Mutations in a nanobody designed against LSm6

The target was the U6 snRNA-associated Sm-like protein LSm6.

Target sequence: MAEQEAAPAAPIGSPSDFLKNTVGQLVSVRLNSGVDYRGILSCLDAYLNIAMEQTEEVVNGQVRNRYGDSFIRGNNVLYISKVTTS

Starting nanobody, numbered sequentially along the chain: EVQLVESGGGLVQPGRSLTLSCAASGFISNIKEVGWYRQAPGKQRELVAAILRITTLYADSVKGRFTISRDNAKNSIYLQMNSLRPEDTALYYCAIVIALDGGSYDGPGDMYWGQGTQVTVSS

All structures and effects on binding described here are computed predictions, and none has been tested by experiment.

The first mutant, T55F in CDR2, was expected to leave affinity about unchanged. The binder's Thr55 had rested against target Leu48, and the phenyl ring kept that contact while reaching target Leu19, Val77 and Ile80. Elsewhere, binder Ile54 met target Gly74, binder Tyr105 met target Leu48, and binder Thr56 gained a backbone hydrogen bond to target Leu78. The hydrophobic patch apparently had room for a ring, but the added contacts brought no predicted benefit. The starting design remained the template, the best design so far and the basis for the next mutant.

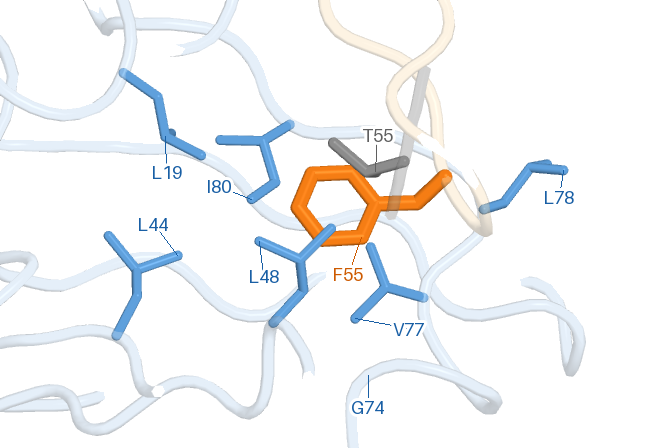
T55F beside target Leu19, Leu48, Val77 and Ile80, with the old side chain in gray, the new one in orange and target residues in blue. Each close-up shows one of several predicted models, with close polar atoms joined by dashes; a bond that most other predictions lack is treated as absent in the text.

T55W, at the same position, was expected to reduce affinity. Where threonine had touched only Leu48 of the target, the indole lay against Leu19, Leu48, Gly74, Val77 and Ile80 and formed a hydrogen bond to the Leu48 backbone. Since phenylalanine had been tolerated, the extra bulk or the polar ring nitrogen may have cost more than these contacts returned. The mutation was dropped.

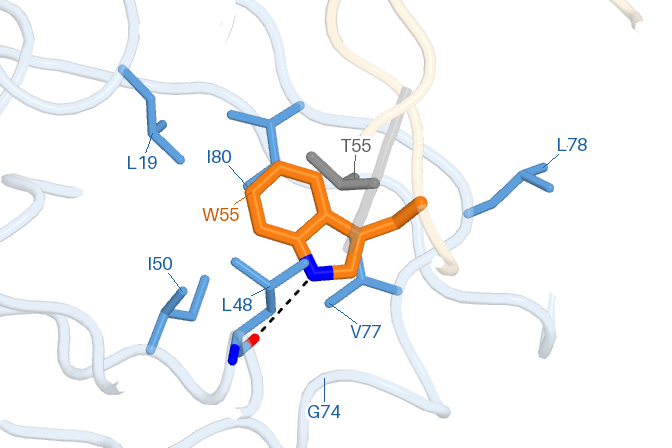
T55W with target Leu19, Leu48, Gly74, Val77 and Ile80.

The CDR2 mutation L57R was predicted to reduce affinity greatly. Binder Leu57 had sat among the nonpolar side chains of target Pro15, Leu19 and Ile80. With arginine there, the complex could not be modeled reliably, so no new contacts could be read. A likely cause was the cost of burying a charge in such greasy surroundings. The template kept its leucine.

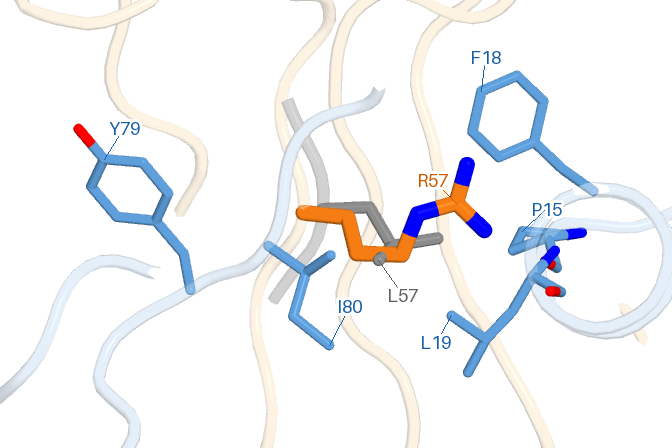
L57R laid onto the template's pose, near target Pro15, Phe18, Leu19 and Ile80.

For T55I, essentially no change in affinity was expected. Isoleucine retained the branched shape of threonine without its hydroxyl, and it added target Val77 and Ile80 to the existing contact with Leu48. The neighboring binder Ile54 traded target Leu48 for Gly74 and Asn75, while binder Leu47 picked up target Pro15. As with phenylalanine, wider nonpolar contact from position 55 gave no advantage, and the template stayed as it was.

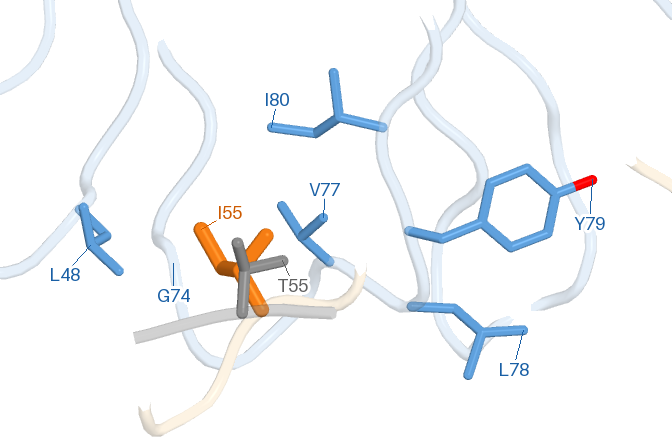
T55I with target Leu48, Val77 and Ile80.

Combining E33M in CDR1 with T55H was expected to reduce affinity sharply. Binder Glu33 had lain against target Pro15 and Ser16, hydrogen bonding to both the backbone and the side chain of Ser16, and binder Thr55 had touched target Leu48. No dependable arrangement of the two proteins emerged for this mutant. Methionine could not have reproduced the carboxylate's hydrogen bonds, and histidine would have brought a polar ring to a hydrophobic patch. Either or both could have been responsible, and neither was kept.

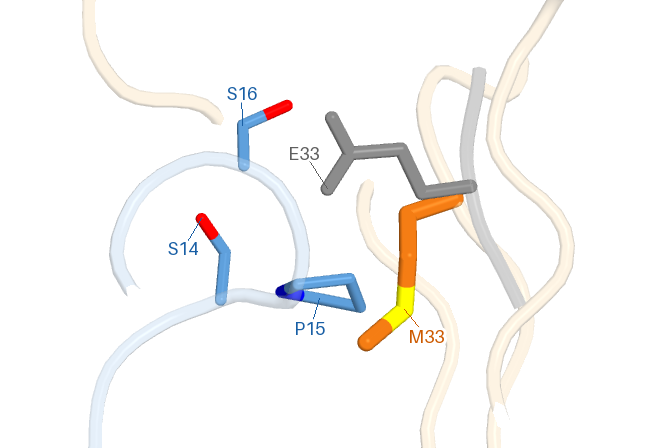
E33M superimposed on the template's pose, with target Ser14, Pro15 and Ser16.

The double mutant A50Y and T56Y, both in CDR2, carried a large predicted reduction in affinity. Binder Ala50 had touched target Pro15, while binder Thr56 had leaned on target Tyr79 and shared a backbone hydrogen bond with Ile80. The mutant's placement on the target was too uncertain to interpret. A tyrosine may not have fitted where a methyl group met the proline ring, although the pair did not separate this from any effect at position 56. Both mutations were discarded.

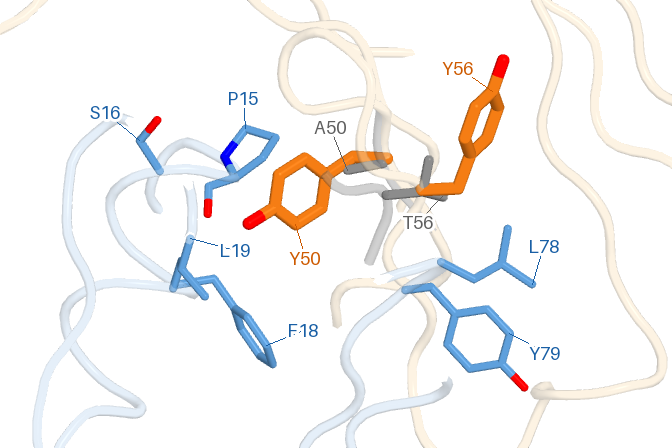
A50Y and T56Y laid onto the template's pose, with target Pro15, Phe18, Leu78 and Tyr79.

L52K was expected to reduce affinity severely. In the template, Leu52 of CDR2 covered target Pro15 and Ser16 at the start of a helix, whereas the lysine mutant yielded no trustworthy complex. Exchanging a branched hydrocarbon for a flexible, charged chain probably removed a close nonpolar fit and put a charge where water could not easily reach it. Leu52 was retained.

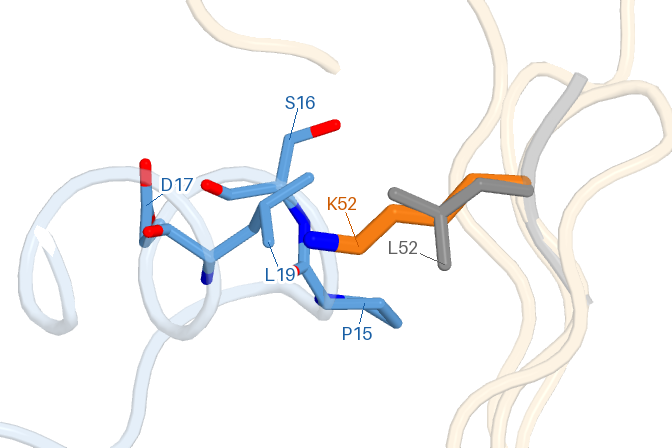
L52K overlaid on the template's pose, near target Pro15, Ser16, Asp17 and Leu19.

T56L was expected to enhance affinity. Like threonine, the binder's new Leu56 lay against target Tyr79 and made a backbone hydrogen bond with Ile80, but it also contacted target Leu78 and hydrogen bonded to it, backbone to backbone. Binder Ile54 shifted from target Leu48 to Asn75, binder Thr55 reached target Ile80, and binder Tyr105 settled against target Ser16. CDR2 ran alongside a target strand here, and leucine plausibly gave that pairing better nonpolar cover. The backbone bond to Leu78 had also appeared with T55F, to no benefit, which suggested that the side-chain contact mattered. This mutant became the template.

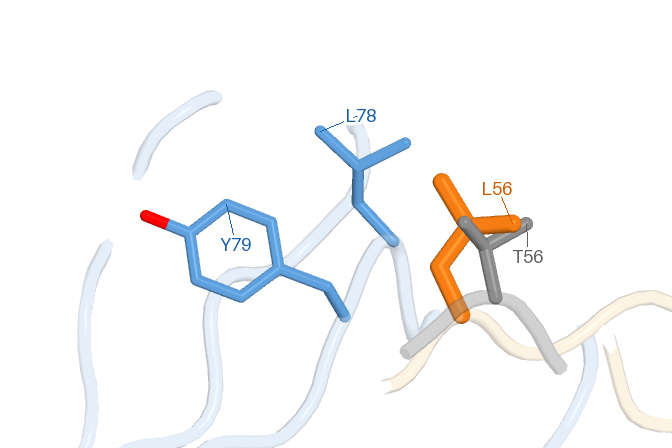
T56L with target Leu78 and Tyr79.

Together, the CDR2 mutations I54T and Y58F were predicted to enhance affinity over the new template. Binder Ile54 had contacted target Asn75, whereas the smaller Thr54 only grazed target Val77 and Leu78. Binder Phe58 behaved as the tyrosine had, lying against target Tyr79 and keeping the backbone hydrogen bond with Ile80. Binder Leu57 lost its contact with target Ile80. These contacts did not explain the gain, and neither mutation could be credited alone. Both were carried forward with T56L.

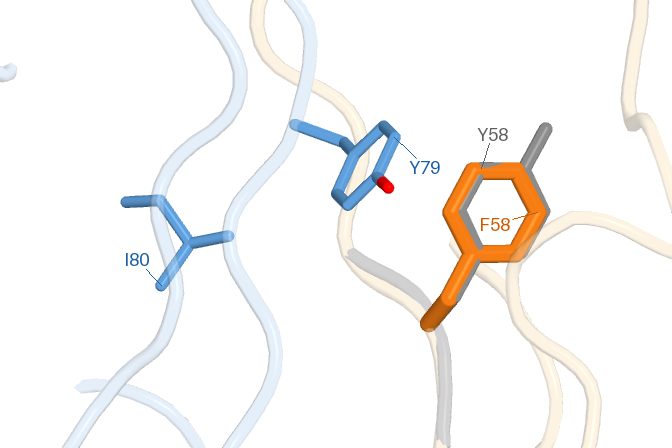
Y58F with target Tyr79 and Ile80.

A large reduction in affinity was expected from M111Y in CDR3. Binder Met111 had lain along target Gly13 and Ser14, in the loop leading into the helix. Tyrosine touched only Ser14, and the hydrogen bond from binder Lys63 to target Ser28 also disappeared. A flexible methionine could probably follow the exposed backbone at the glycine more closely than a rigid ring could. The template was unchanged.

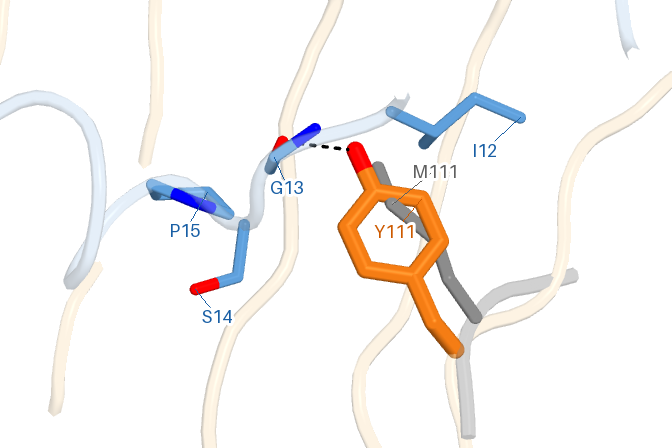
M111Y with target Ile12, Gly13, Ser14 and Pro15.

A50I was predicted to reduce affinity drastically. The methyl group of binder Ala50 had met target Pro15 directly, and with isoleucine the nanobody could no longer be placed with confidence. Because isoleucine is also nonpolar, size was the likelier problem, a reading consistent with the earlier mutant containing A50Y. Alanine stayed.

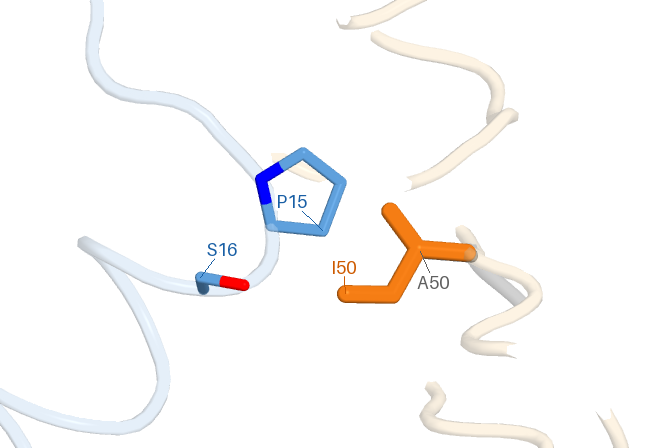
A50I laid onto the template's pose, beside target Pro15 and Ser16.

The charge reversal K32E in CDR1 was expected to reduce affinity. Binder Lys32 had only brushed target Ser16, and glutamate made no lasting contact with the target. Binder Tyr105 also stopped resting against Ser16. The effect may have been indirect, perhaps from placing another negative charge beside binder Glu33, but so marginal a contact offered little explanation. The mutation was not adopted.

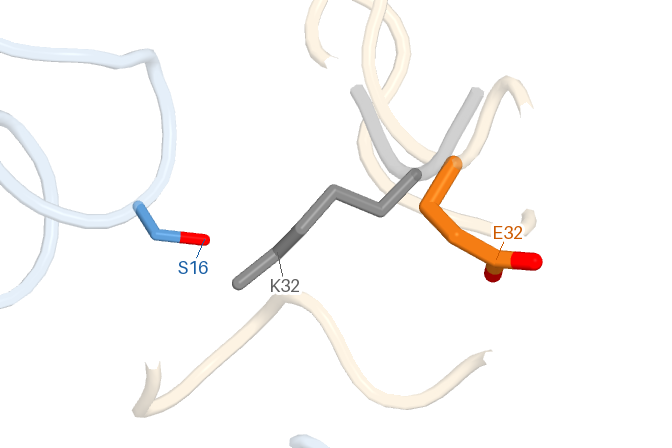
K32E near target Ser16.

With R53V in CDR2, the prediction was again reduced affinity. In the current template, binder Arg53 lay against target Leu48, and valine had no consistent partner on the target. The long aliphatic stem of arginine can serve as a nonpolar surface, and valine was probably too short to span the same gap. The template kept Arg53.

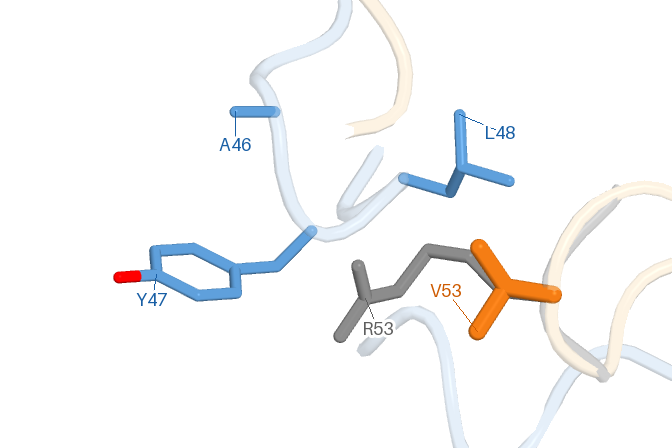
R53V with target Ala46, Tyr47 and Leu48.

T55N was expected to reduce affinity greatly. Binder Thr55, which by now contacted target Ile80, gave way to an asparagine that touched target Leu48 and hydrogen bonded to the backbones of Gly74 and Val77. Binder Leu57 regained target Ile80. The new bonds may not have repaid the cost of stripping water from an amide in a largely nonpolar site. This fitted the single mutants on the starting design, where phenylalanine and isoleucine were neutral and the hydrogen-bonding tryptophan was unfavorable. Threonine was retained.

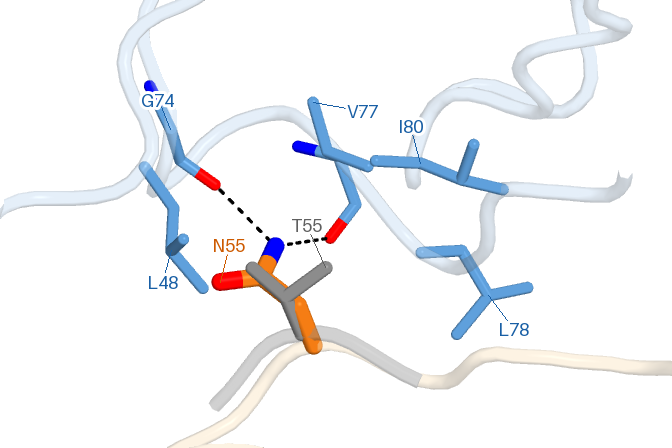
T55N with target Leu48, Gly74, Val77 and Ile80.

For V97W in CDR3, a steep reduction in affinity was predicted. Binder Val97 had been at the edge of contact with target Ser14 and Pro15. Tryptophan pressed against Ser14, but binder Met111 lost target Gly13, while binder Leu57 recovered target Ile80. The large ring seemed to gain its own contact by crowding the methionine off the target loop, and the mutant was set aside.

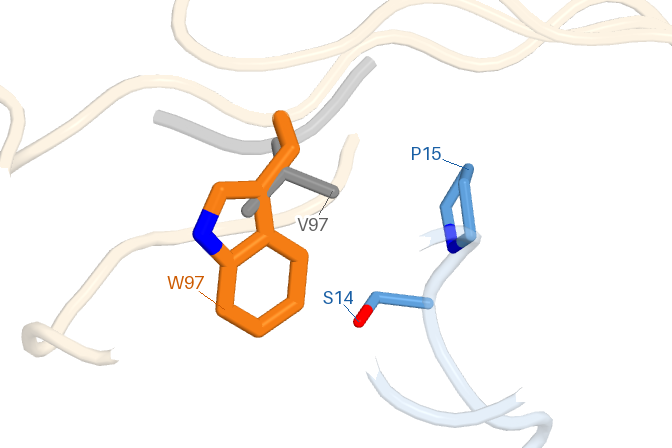
V97W with target Ser14 and Pro15.

L52H in CDR2, paired with S104F in CDR3, was expected to reduce affinity by a wide margin. Binder Leu52 had contacted target Pro15, Ser16 and Leu48, of which histidine kept only Leu48. Binder Ser104 had skimmed target Ala46, and phenylalanine found no stable contact. Binder Leu56 no longer lay against target Leu78, and binder Tyr105 lost target Leu44 and Leu48. A new salt bridge from binder Asp106 to target Lys20 and a contact between binder Thr55 and target Leu48 did not compensate. Uncovering the helix was a plausible cause, in line with L52K, but a contribution from S104F could not be excluded. Neither mutation was kept.

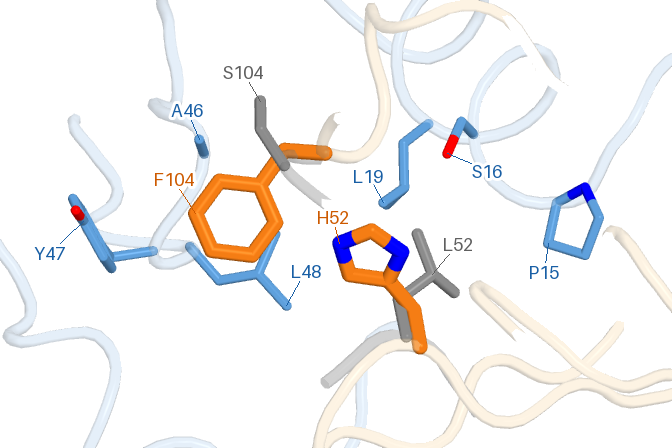
L52H and S104F with target Pro15, Ser16, Ala46 and Leu48.

L56W came with a large expected reduction in affinity. The binder's Trp56 preserved the backbone hydrogen bonds with target Leu78 and Ile80 and still lay against Tyr79, but it lacked leucine's nonpolar contact with Leu78. Binder Leu57 again reached target Ile80. Both threonine and tryptophan missed that Leu78 contact and fared worse than leucine, which supported the inference that side-chain fit mattered here beyond the backbone pairing. Leu56 stayed in the template.

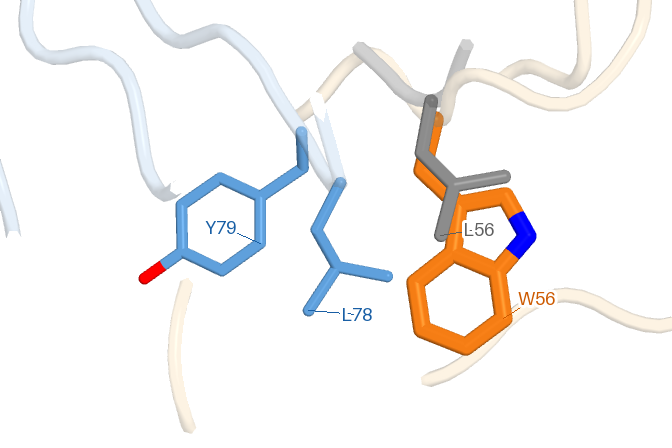
L56W with target Leu78 and Tyr79.

L57I was predicted to enhance affinity. Binder Leu57 had contacted target Pro15 and Leu19, and isoleucine kept both while adding Phe18 on the same helix. Binder Tyr105 lost its contact with target Leu44. Moving the branch point left size and hydrophobicity intact but apparently matched the helix surface better, and a beta-branched residue may also have suited the extended backbone of CDR2. Set beside L57R, this pointed to a nonpolar site sensitive to shape. The mutant became the template.

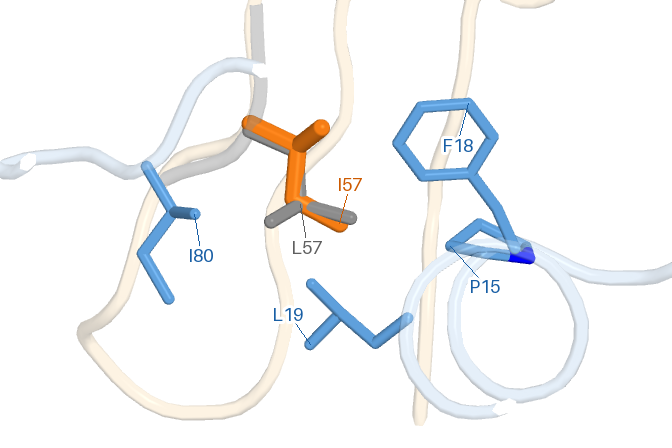
L57I with target Pro15, Phe18, Leu19 and Ile80.

V97M was expected to reduce affinity. Methionine turned the binder's faint approach to target Ser14 and Pro15 into a firm contact with Ser14, but binder Met111 again lost target Gly13. The same exchange had occurred with tryptophan, and the smaller penalty here was consistent with a slimmer, more flexible side chain causing less crowding. Valine was kept.

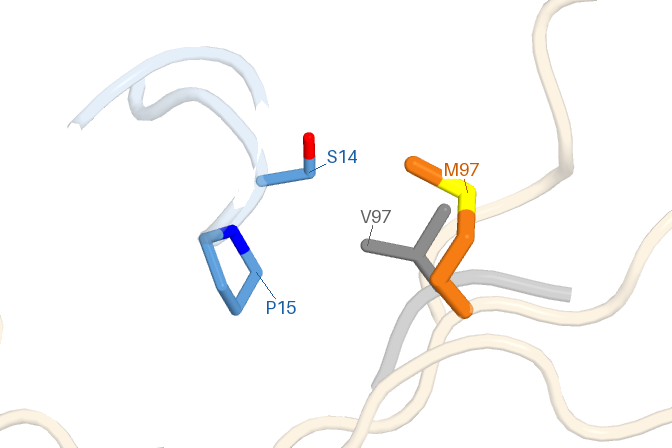
V97M with target Ser14 and Pro15.

The best design overall carried I54T, T56L, L57I and Y58F, all in CDR2. Its interface was modeled with confidence, and together the mutations were expected to enhance affinity greatly over the starting nanobody.

Final sequence: EVQLVESGGGLVQPGRSLTLSCAASGFISNIKEVGWYRQAPGKQRELVAAILRTTLIFADSVKGRFTISRDNAKNSIYLQMNSLRPEDTALYYCAIVIALDGGSYDGPGDMYWGQGTQVTVSS

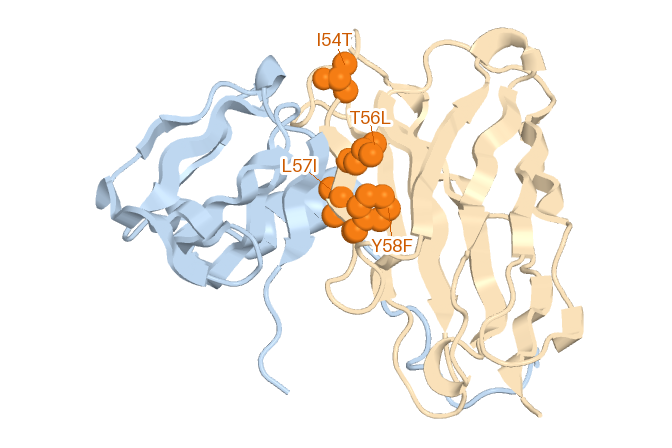
The whole final complex, with the target in pale blue, the binder in pale orange and the side chains that differ from the start as orange spheres.

The predictions favored a binder whose CDR2 paired its backbone with the target strand from Leu78 to Ile80 and fitted medium-sized nonpolar side chains against both that strand and the helix. On the binder, this meant leucine at 56 against target Leu78 and Tyr79, isoleucine at 57 against target Pro15, Phe18 and Leu19, and an aromatic ring at 58 against target Tyr79, with Phe58 and Thr54 supported only as a pair. Target Pro15 was best served by a small alanine at binder position 50 and a leucine at 52. The long side chain of binder Arg53 was preferred for reaching target Leu48, and the flexible Met111, beside a compact Val97, for following target Gly13 and Ser14.

Other contacts were present in both the starting and final models, though their individual worth was never isolated. Binder Glu33 and Tyr105 hydrogen bonded to target Ser16, framework Tyr37, Arg45 and Trp113 gathered around target Ile12, and framework Asp60 and Lys63 made polar contacts with target Thr84, Ser28 and Ser81.

The predictions disfavored a positive charge at binder positions 52 and 57, a charge reversal at 32, added bulk at 50 and 97, and large rings at 56 and 111. Position 55 tolerated phenylalanine or isoleucine without gain, but not tryptophan or asparagine. Extra contacts and hydrogen bonds alone were a poor guide to predicted affinity, which rose with modest changes of side-chain shape and polarity along CDR2.